A binder for this site on the bacterial peptide methionine sulfoxide reductase MsrB had to solve a mixed chemical problem: covering aromatic and other nonpolar side chains while satisfying the charges and exposed backbone of the loops around them. All structures and binding effects described here were computed, and none is an experimental finding.

Target sequence: MSEHLSPSGHDLTPLTDQEKQQRAAALTPEEQRILLNQGTEPPFCGGLLDNKEDGVYHCKLCDLPLFHSATKFESGTGWPSFYQPVDDTHIRRLEDHSHGMIRTEIRCARCDGHLGHVFPDGPPPTGERHCLNSASLVFKVG

Starting binder, a helical protein of 84 residues: DDDEADLAYDLPNFVYRASRQVEDEYDIDDEEEFIEVLFRRLKESPEFRRLLDIMGLSDEQAFRRVRRDYRRMRRSMGLSRFRR

Predicted structure:
């Protein structure tokens, strides 16, 4: 059994610094600011906010699947919101103390790219709201 | 500059969280009354008060932002459940 396969069968082997840099070169400056430097996109401006197609949201940097459309819900906050990832091990959680607030940052478990934050104020069944930057995601129909 | 702009983006998250709490605790059928209760609840949070200080907002300015964000949130969610 590979130590780097997730329960859902996806490779979690970390990208090398070279692989990350090469993939990052294809990102826009705003995408780099968000994925690599923990930025946040403005509310109501992200391209995936209003996406209602069936499919899977993948990490824009490393292509790991992160969220299925079935768990997407309308929070009204201006960012794509999901109550559950496709696989809990695909998301890494970190305590974030920036600006005198305590939040839980979420990152892609394979490439460590910044995704957004998770809050304990979401809907059933999890009670969680994974609040994502569209700039950190790529959507694949299906 | 950019860090402070990004911090201001947290306001909708505070509004969402507090609005769910107010909905759970109160049966308010007037939107403006709901927003007034919502703002009072937000002001009880040390984290929210720190956000206002960092943003440099007066209570009046903060109230207007919260009202705007809440109404925008409701429209975005397709909710129009107030009886008035």
């Amino acid at each position: 059994m590979s130590e780097h396969l997730s329960p859902s069968g996806h490779d979690l082997t970390p990208l090398t610094d070279q692989e990350k840099q090469q993939r990052a070169a294809a990102l826009t400056p705003e995408e780099q600011r968000i994925l690599l430097n923990q930025g946040t996109e403005p509310p109501f401006c992200g391209g995936l906010l209003d996406n209602k197609e069936d499919g899977v949201y993948h990490c824009k940097l490393c292509d790991l699947p992160l969220f299925h459309s079935a768990t997407k819900f309308e929070s009204g906050t201006g960012w794509p919101s999901f109550y559950q990832p496709v696989d809990d091990t695909h998301i890494r959680r970190l305590e974030d103390h920036s600006h005198g607030m305590i939040r839980t940052e979420i990152r892609c478990a394979r490439c460590d790219g910044h995704l957004g934050h998770v809050f304990p104020d979401g809907p059933p069944p999890t009670g969680e709201r994974h609040c994502l930057n569209s700039a950190s995601l790529v959507f694949k129909v299906g | 500059d950019d860090d402070e702009a990004d911090l201001a983006y947290d306001l909708p998250n505070f509004v969402y969280r507090a609005s769910r709490q107010v909905e759970d605790e109160y049966d308010i059928d007037d939107e403006e009354e709901f927003i007034e209760v919502l703002f009072r609840r937000l002001k009880e949070s040390p984290e929210f008060r720190r956000l206002l200080d960092i943003m440099g907002l007066s209570d009046e300015q903060a109230f207007r932002r919260v009202r705007r964000d809440y109404r925008r949130m409701r429209r975005s969610m397709g909710l129009s459940r107030f009886r008035r």

Helix 1 of the binder supplied most of the starting interface, with further contacts from helices 3 and 4. Each variant was made from, and compared with, the current lead, initially the starting binder. Target residues are labelled as such, and all others belong to the binder.

D6W+R20Y altered helix 1, where D6 formed a salt bridge with target R33 and R20 hydrogen-bonded to the backbone of target D121 and G122. Swapping in the two aromatics was predicted to leave a weaker binder. No reliable pose emerged. Losing either polar contact could have been responsible.

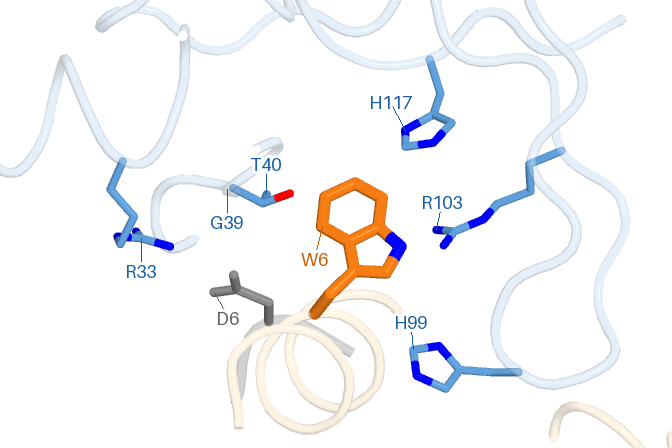
D6W near target R33, T40 and H99, with the old side chain gray, the new one orange and target residues blue. Here and below, any dashes link polar atoms that lie close in one sampled model; the discussion ignores those that don't recur across predictions.

R50L replaced a helix 3 arginine that lay against target G100. The modelled hold on the target was neither appreciably tighter nor looser, and the swap was not kept. Leucine also rested on target G100, suggesting that this contact did not need a charge.

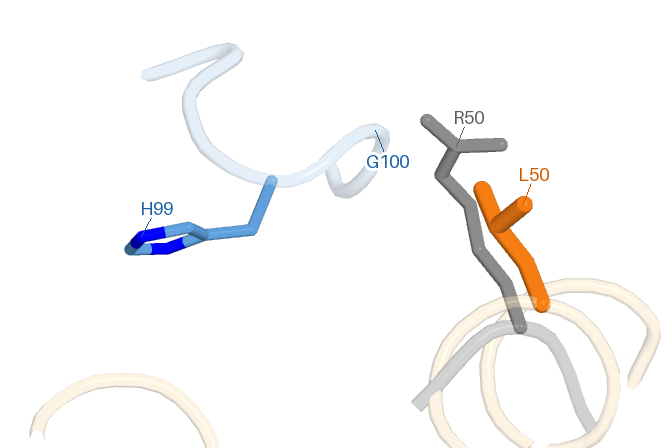
R50L beside target H99 and G100.

N13Y changed a helix 1 asparagine that touched target F119 and hydrogen-bonded to target R129. Predicted affinity sank far below that of the current lead. The binder could not be placed with confidence, perhaps because the ring was too large for this polar niche.

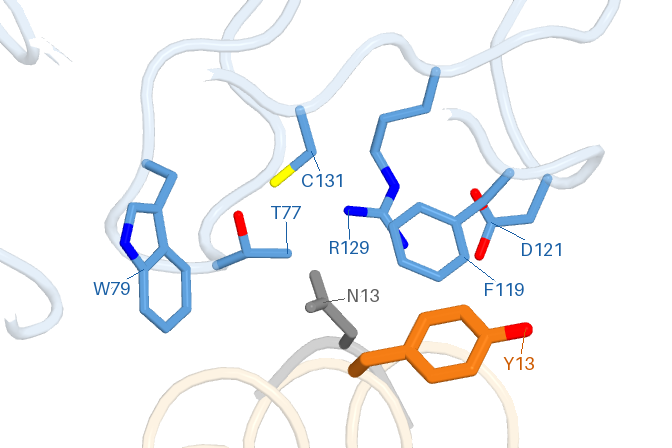
N13Y among target W79, F119 and R129.

N13W+M77T replaced the same asparagine along with a helix 4 methionine that covered target E74, S75 and G76. This variant was computed to be a far worse binder and had no dependable pose. Bulk at position 13 was again a plausible cause, although the swaps were not separated.

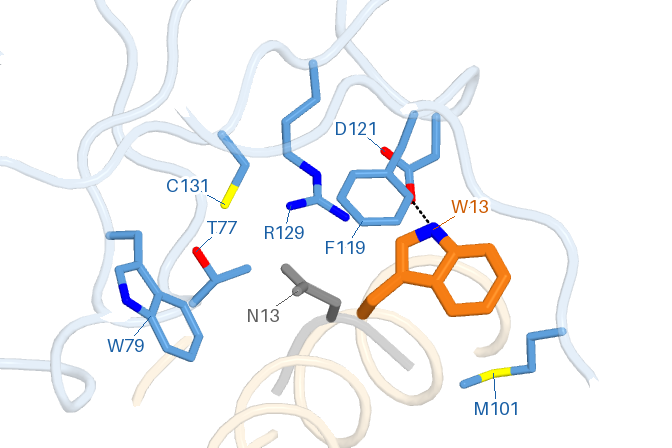
N13W near target W79, M101, F119 and R129.

D2P+S76L involved D2 in helix 1, which had no persistent target contact, and S76 in helix 4, which grazed target F44, E74 and G76. The predicted interaction benefited, and the variant became the current lead. P2 made no steady contact, whereas L76 settled against the residues that serine had only brushed. D6 gained packing and a hydrogen bond to the backbone of target T40, while M77 left target G76. Better nonpolar coverage by leucine or a stiffer helix start from proline may have contributed.

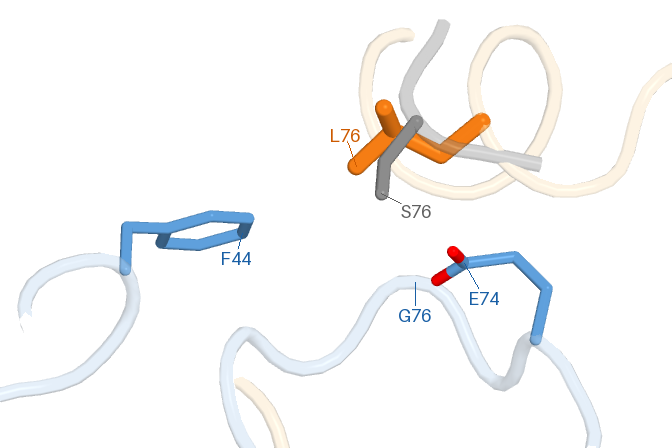
S76L beside target F44, E74 and G76.

Y9F+N13S removed the hydroxyl from Y9 in helix 1, which lay against target E41, P42, P43 and W79, and shortened N13, which contacted target W79, F119 and R129. Relative to the current lead, the pair greatly weakened the modelled association. No trustworthy pose was available to explain the loss.

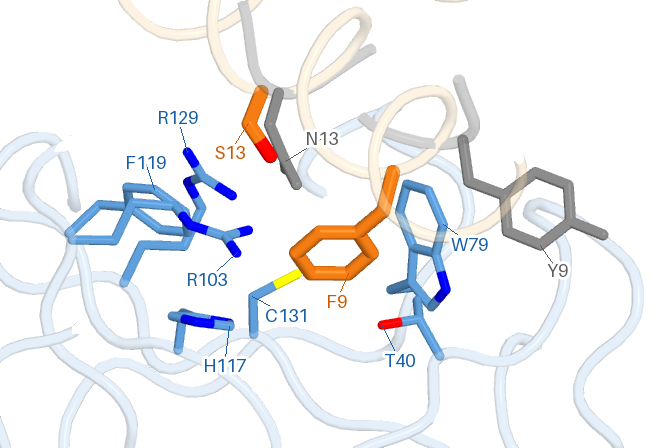
Y9F+N13S near target W79, H117, F119 and R129.

Y9F+L76A combined the same tyrosine swap with truncation of the leucine covering target F44, E74 and G76. These swaps were expected to leave a weaker binder. F9 occupied a different patch, formed by target T40, W79, H117, F119 and C131. A76 only skimmed target E74 and G76, and R50 gained a hydrogen bond to the backbone of target G100. Either the relocated ring or the lost leucine packing could have been costly.

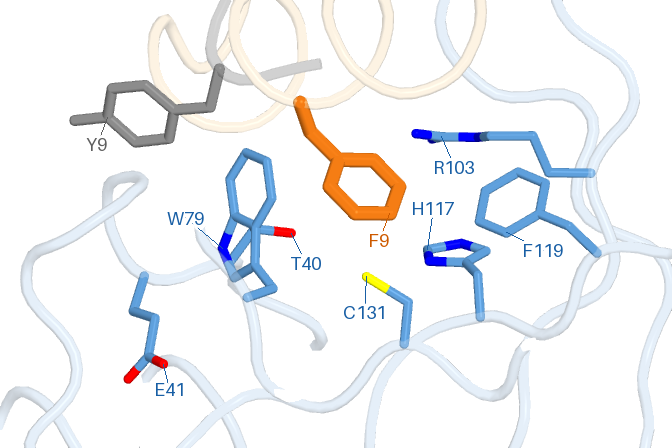
Y9F among target T40, W79, H117, F119 and C131.

D3L replaced a helix 1 aspartate in marginal contact with target H99. The predicted hold became tighter, and the swap joined D2P+S76L in the current lead. L3 leaned on target Q38, D1 gained a hydrogen bond to target H99, and M73 reached target T77. Exchanging a little-used charge for nonpolar packing probably helped to seat this end of the helix.

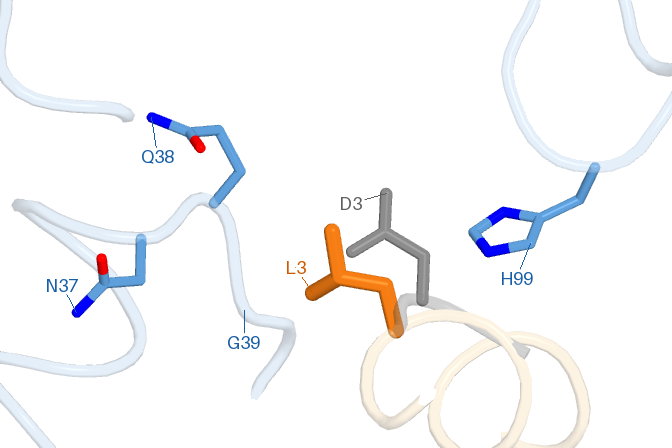
D3L near target Q38 and H99.

Y9F was next made alone, at a tyrosine now touching target T40, E41, P42, P43 and W79. Computed affinity fell far below that of the current lead, and no reliable pose was found. The hydroxyl apparently mattered in this background, although no hydrogen bond was identified to explain why.

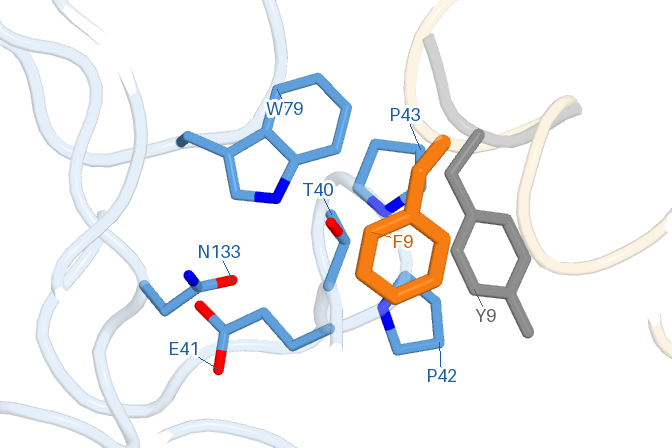
Y9F laid onto the earlier design's pose, near target E41, P42, P43 and W79.

Y9F+L76A was then repeated with L3 present, again changing the residues that covered target P42, P43 and F44. The variant was modelled as a worse binder than the current lead. F9 again entered the patch around target H117 and C131, A76 touched only target F44, and D1 lost its bond to target H99. The penalty was milder than for Y9F alone, a difference the contacts did not explain.

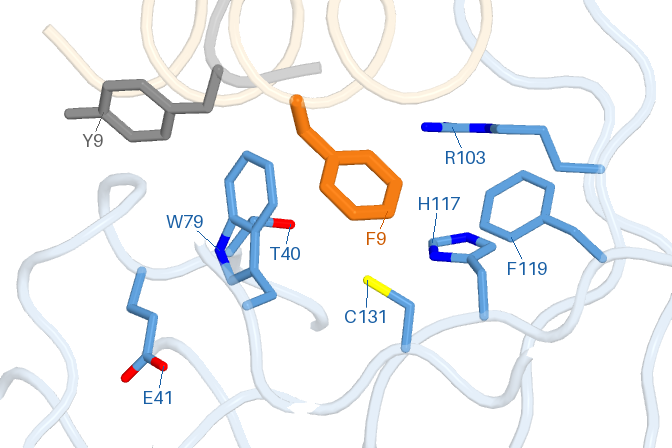
Y9F beside target W79, H117, F119 and C131.

Y16T shortened a helix 1 tyrosine that spanned target S75, T77, D121 and R129. The predicted interaction suffered greatly, and the binder had no well-defined placement. Threonine presumably could not cover the same breadth of surface, and its branched side chain is also less suited to a helix.

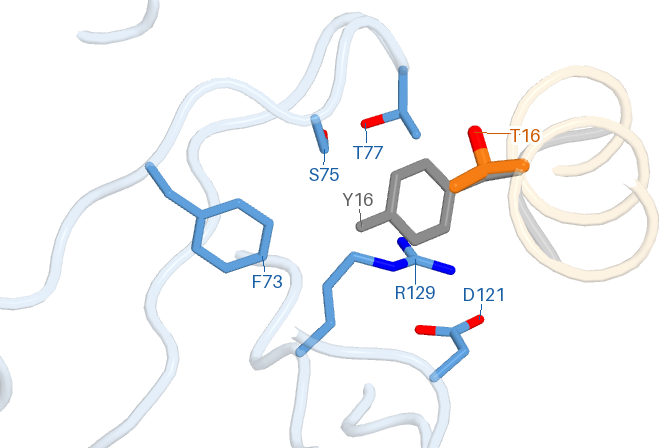
Y16T laid onto the earlier design's pose, near target S75, T77, D121 and R129.

Y9A+N13S reduced both the tyrosine lying along target T40 to P43 and the asparagine next to target F119, each of which also touched target W79. The pair greatly weakened the computed association. A9 retained only target W79, and S13 only the hydrogen bond to target R129. Contacts made by D1, L3 and M73 also disappeared. The small side chains probably left the interface underfilled.

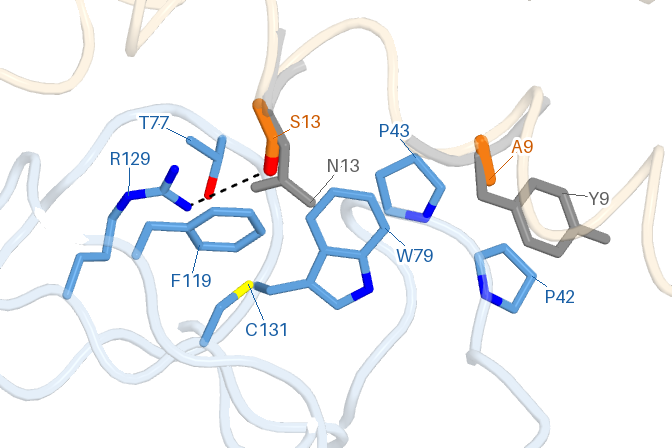
Y9A+N13S near target P42, P43, W79 and R129.

Y9F+N13S revisited those same contacts, this time keeping a ring at position 9. Swapping in this pair was predicted to leave a much weaker binder. F9 took up the patch around target H117, S13 touched target F119 and bonded to target R129, and M73 lost target T77. Preserving the hydrogen bond evidently did not suffice, though Y9F alone had also carried a large penalty.

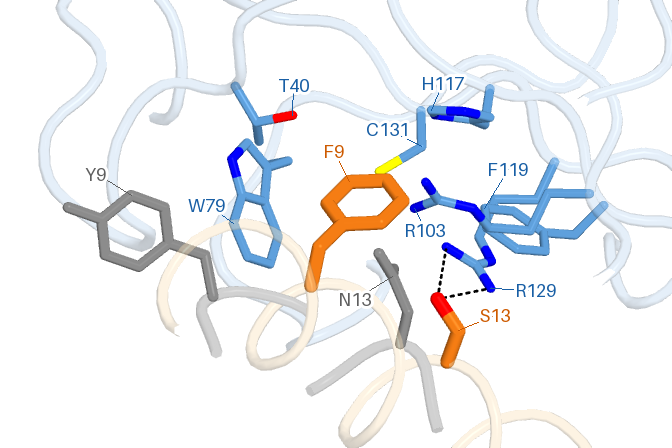
Y9F+N13S among target W79, H117, F119 and R129.

Y9I put a branched aliphatic residue in place of the ring against target W79 and the T40 to P43 stretch. The modelled hold was looser. The binder adopted a different pose, with I9 against target W79, H117, F119 and C131 and a backbone hydrogen bond to target R129. These contacts may have partly compensated for those abandoned on the loop.

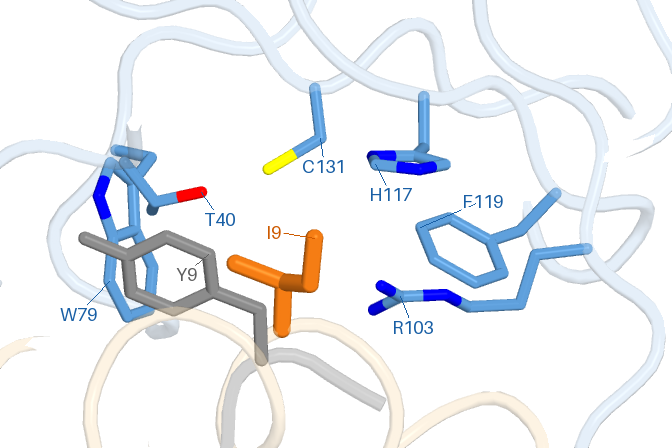
Y9I with the old binder laid onto the new pose, near target W79, H117, F119 and C131.

E4Q+Y9W enlarged the same ring and neutralized E4 in helix 1, which met target H99 through packing and a backbone hydrogen bond. Expected affinity dropped far below that of the current lead. Q4 had no lasting contact, W9 kept only target T40 and W79, and D1 and L3 lost their partners. The indole may have fitted poorly, but its effect was not isolated.

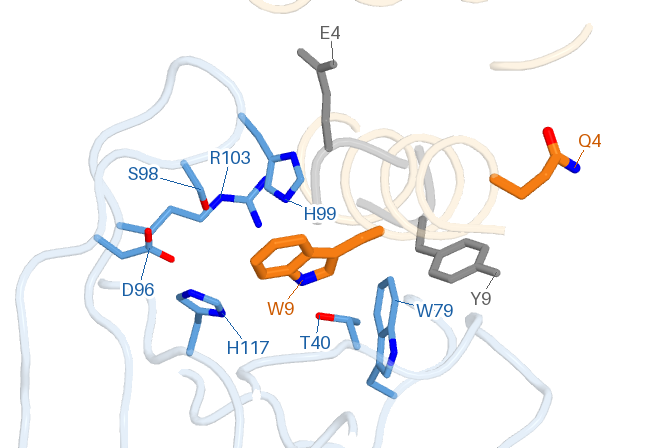
E4Q+Y9W near target T40, W79 and H99.

D10T removed the helix 1 carboxylate that formed a salt bridge with target R103. The variant was predicted to be a far worse binder. T10 merely brushed target W79, while L3 lost target Q38 and M73 lost target T77. The charge pair therefore seemed to anchor the wider interface.

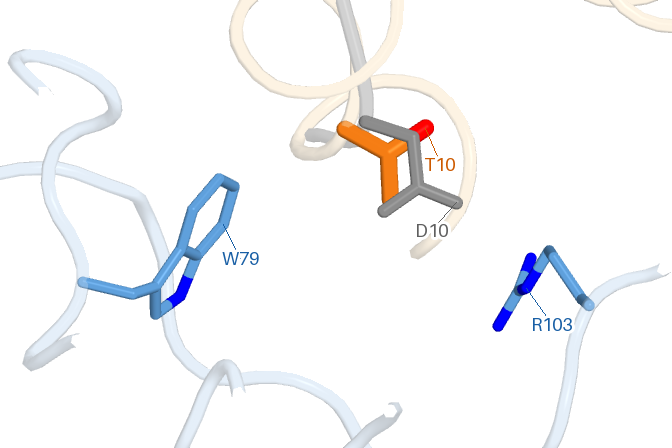
D10T beside target W79 and R103.

D1S+M77Y changed the terminal loop residue bonded to target H99 and the methionine resting on target E74 and S75. The computed interaction suffered severely. S1 made no steady contact, and Y77 scarcely reached the methionine's former partners. L3 moved from target Q38 to target H99, and L76 lost target F44. The missing bond, an awkward ring, or both could have been responsible.

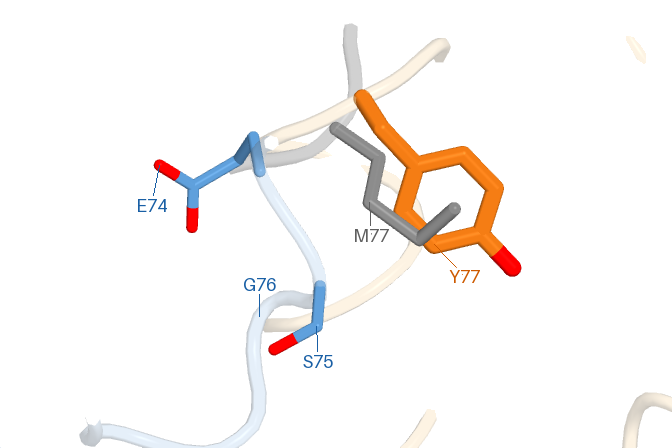
M77Y beside target E74, S75 and G76.

Y9F+P12A changed the tyrosine along target T40 to P43 together with a proline one helical turn away, which contacted target P43, T77 and W79. The pair strengthened the predicted association and was carried into the current lead. The pose shifted, placing F9 against target T40, W79, H117, F119 and C131, and A12 against target T77. P2 reached target R33, A8 met target P43, and D6 gained a hydrogen bond to target T40, while D1, L3 and E4 lost contacts. Because Y9F alone had been unfavorable, alanine probably relaxed the helix enough to suit the relocated ring. P12A was not examined alone.

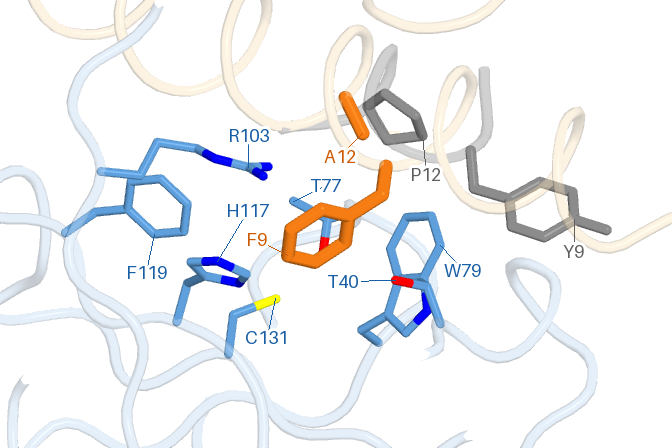
Y9F+P12A among target T77, W79, H117, F119 and C131.

The best design overall carried D2P+D3L+Y9F+P12A+S76L and was predicted to bind far better than the starting binder, with a confidently modelled interface.

Final sequence: DPLEADLAFDLANFVYRASRQVEDEYDIDDEEEFIEVLFRRLKESPEFRRLLDIMGLSDEQAFRRVRRDYRRMRRLMGLSRFRR

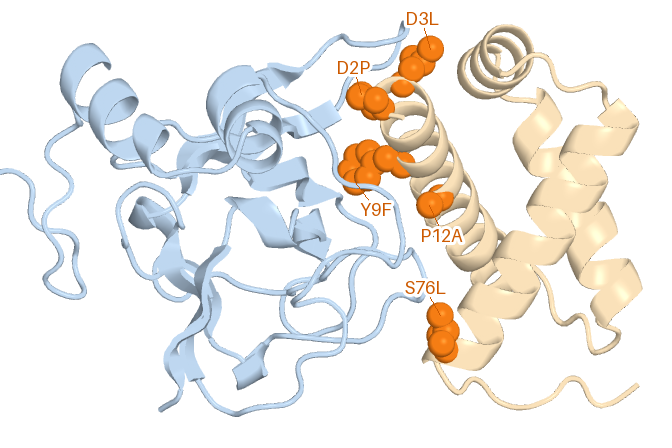
The whole final complex, with the target pale blue, the binder pale orange and side chains that differ from the start as orange spheres.

Taken together, the predictions favored an interface carried by positions 9, 10, 13 and 16 of helix 1. They called for a carboxylate at 10 facing target R103, a compact polar residue such as asparagine at 13 beside target F119 and R129, and a broad ring at 16 across target S75, T77, D121 and R129. Position 9 depended on context: tyrosine was preferred while proline occupied 12, but phenylalanine with alanine at 12 did better still, packing among target W79, H117, F119 and C131.

At the periphery, the models favored leucine at 3 and, as a pair, proline at 2 with leucine at 76 over target F44, while position 50 accepted arginine or leucine. They disfavored threonine at 10 or 16, large aromatics at 13, and every tested replacement of Y9 that left P12 in place. Aromatics at 6 and 20 and replacements of M77 appeared only in paired swaps with weaker predicted binding, so the case against each was less certain.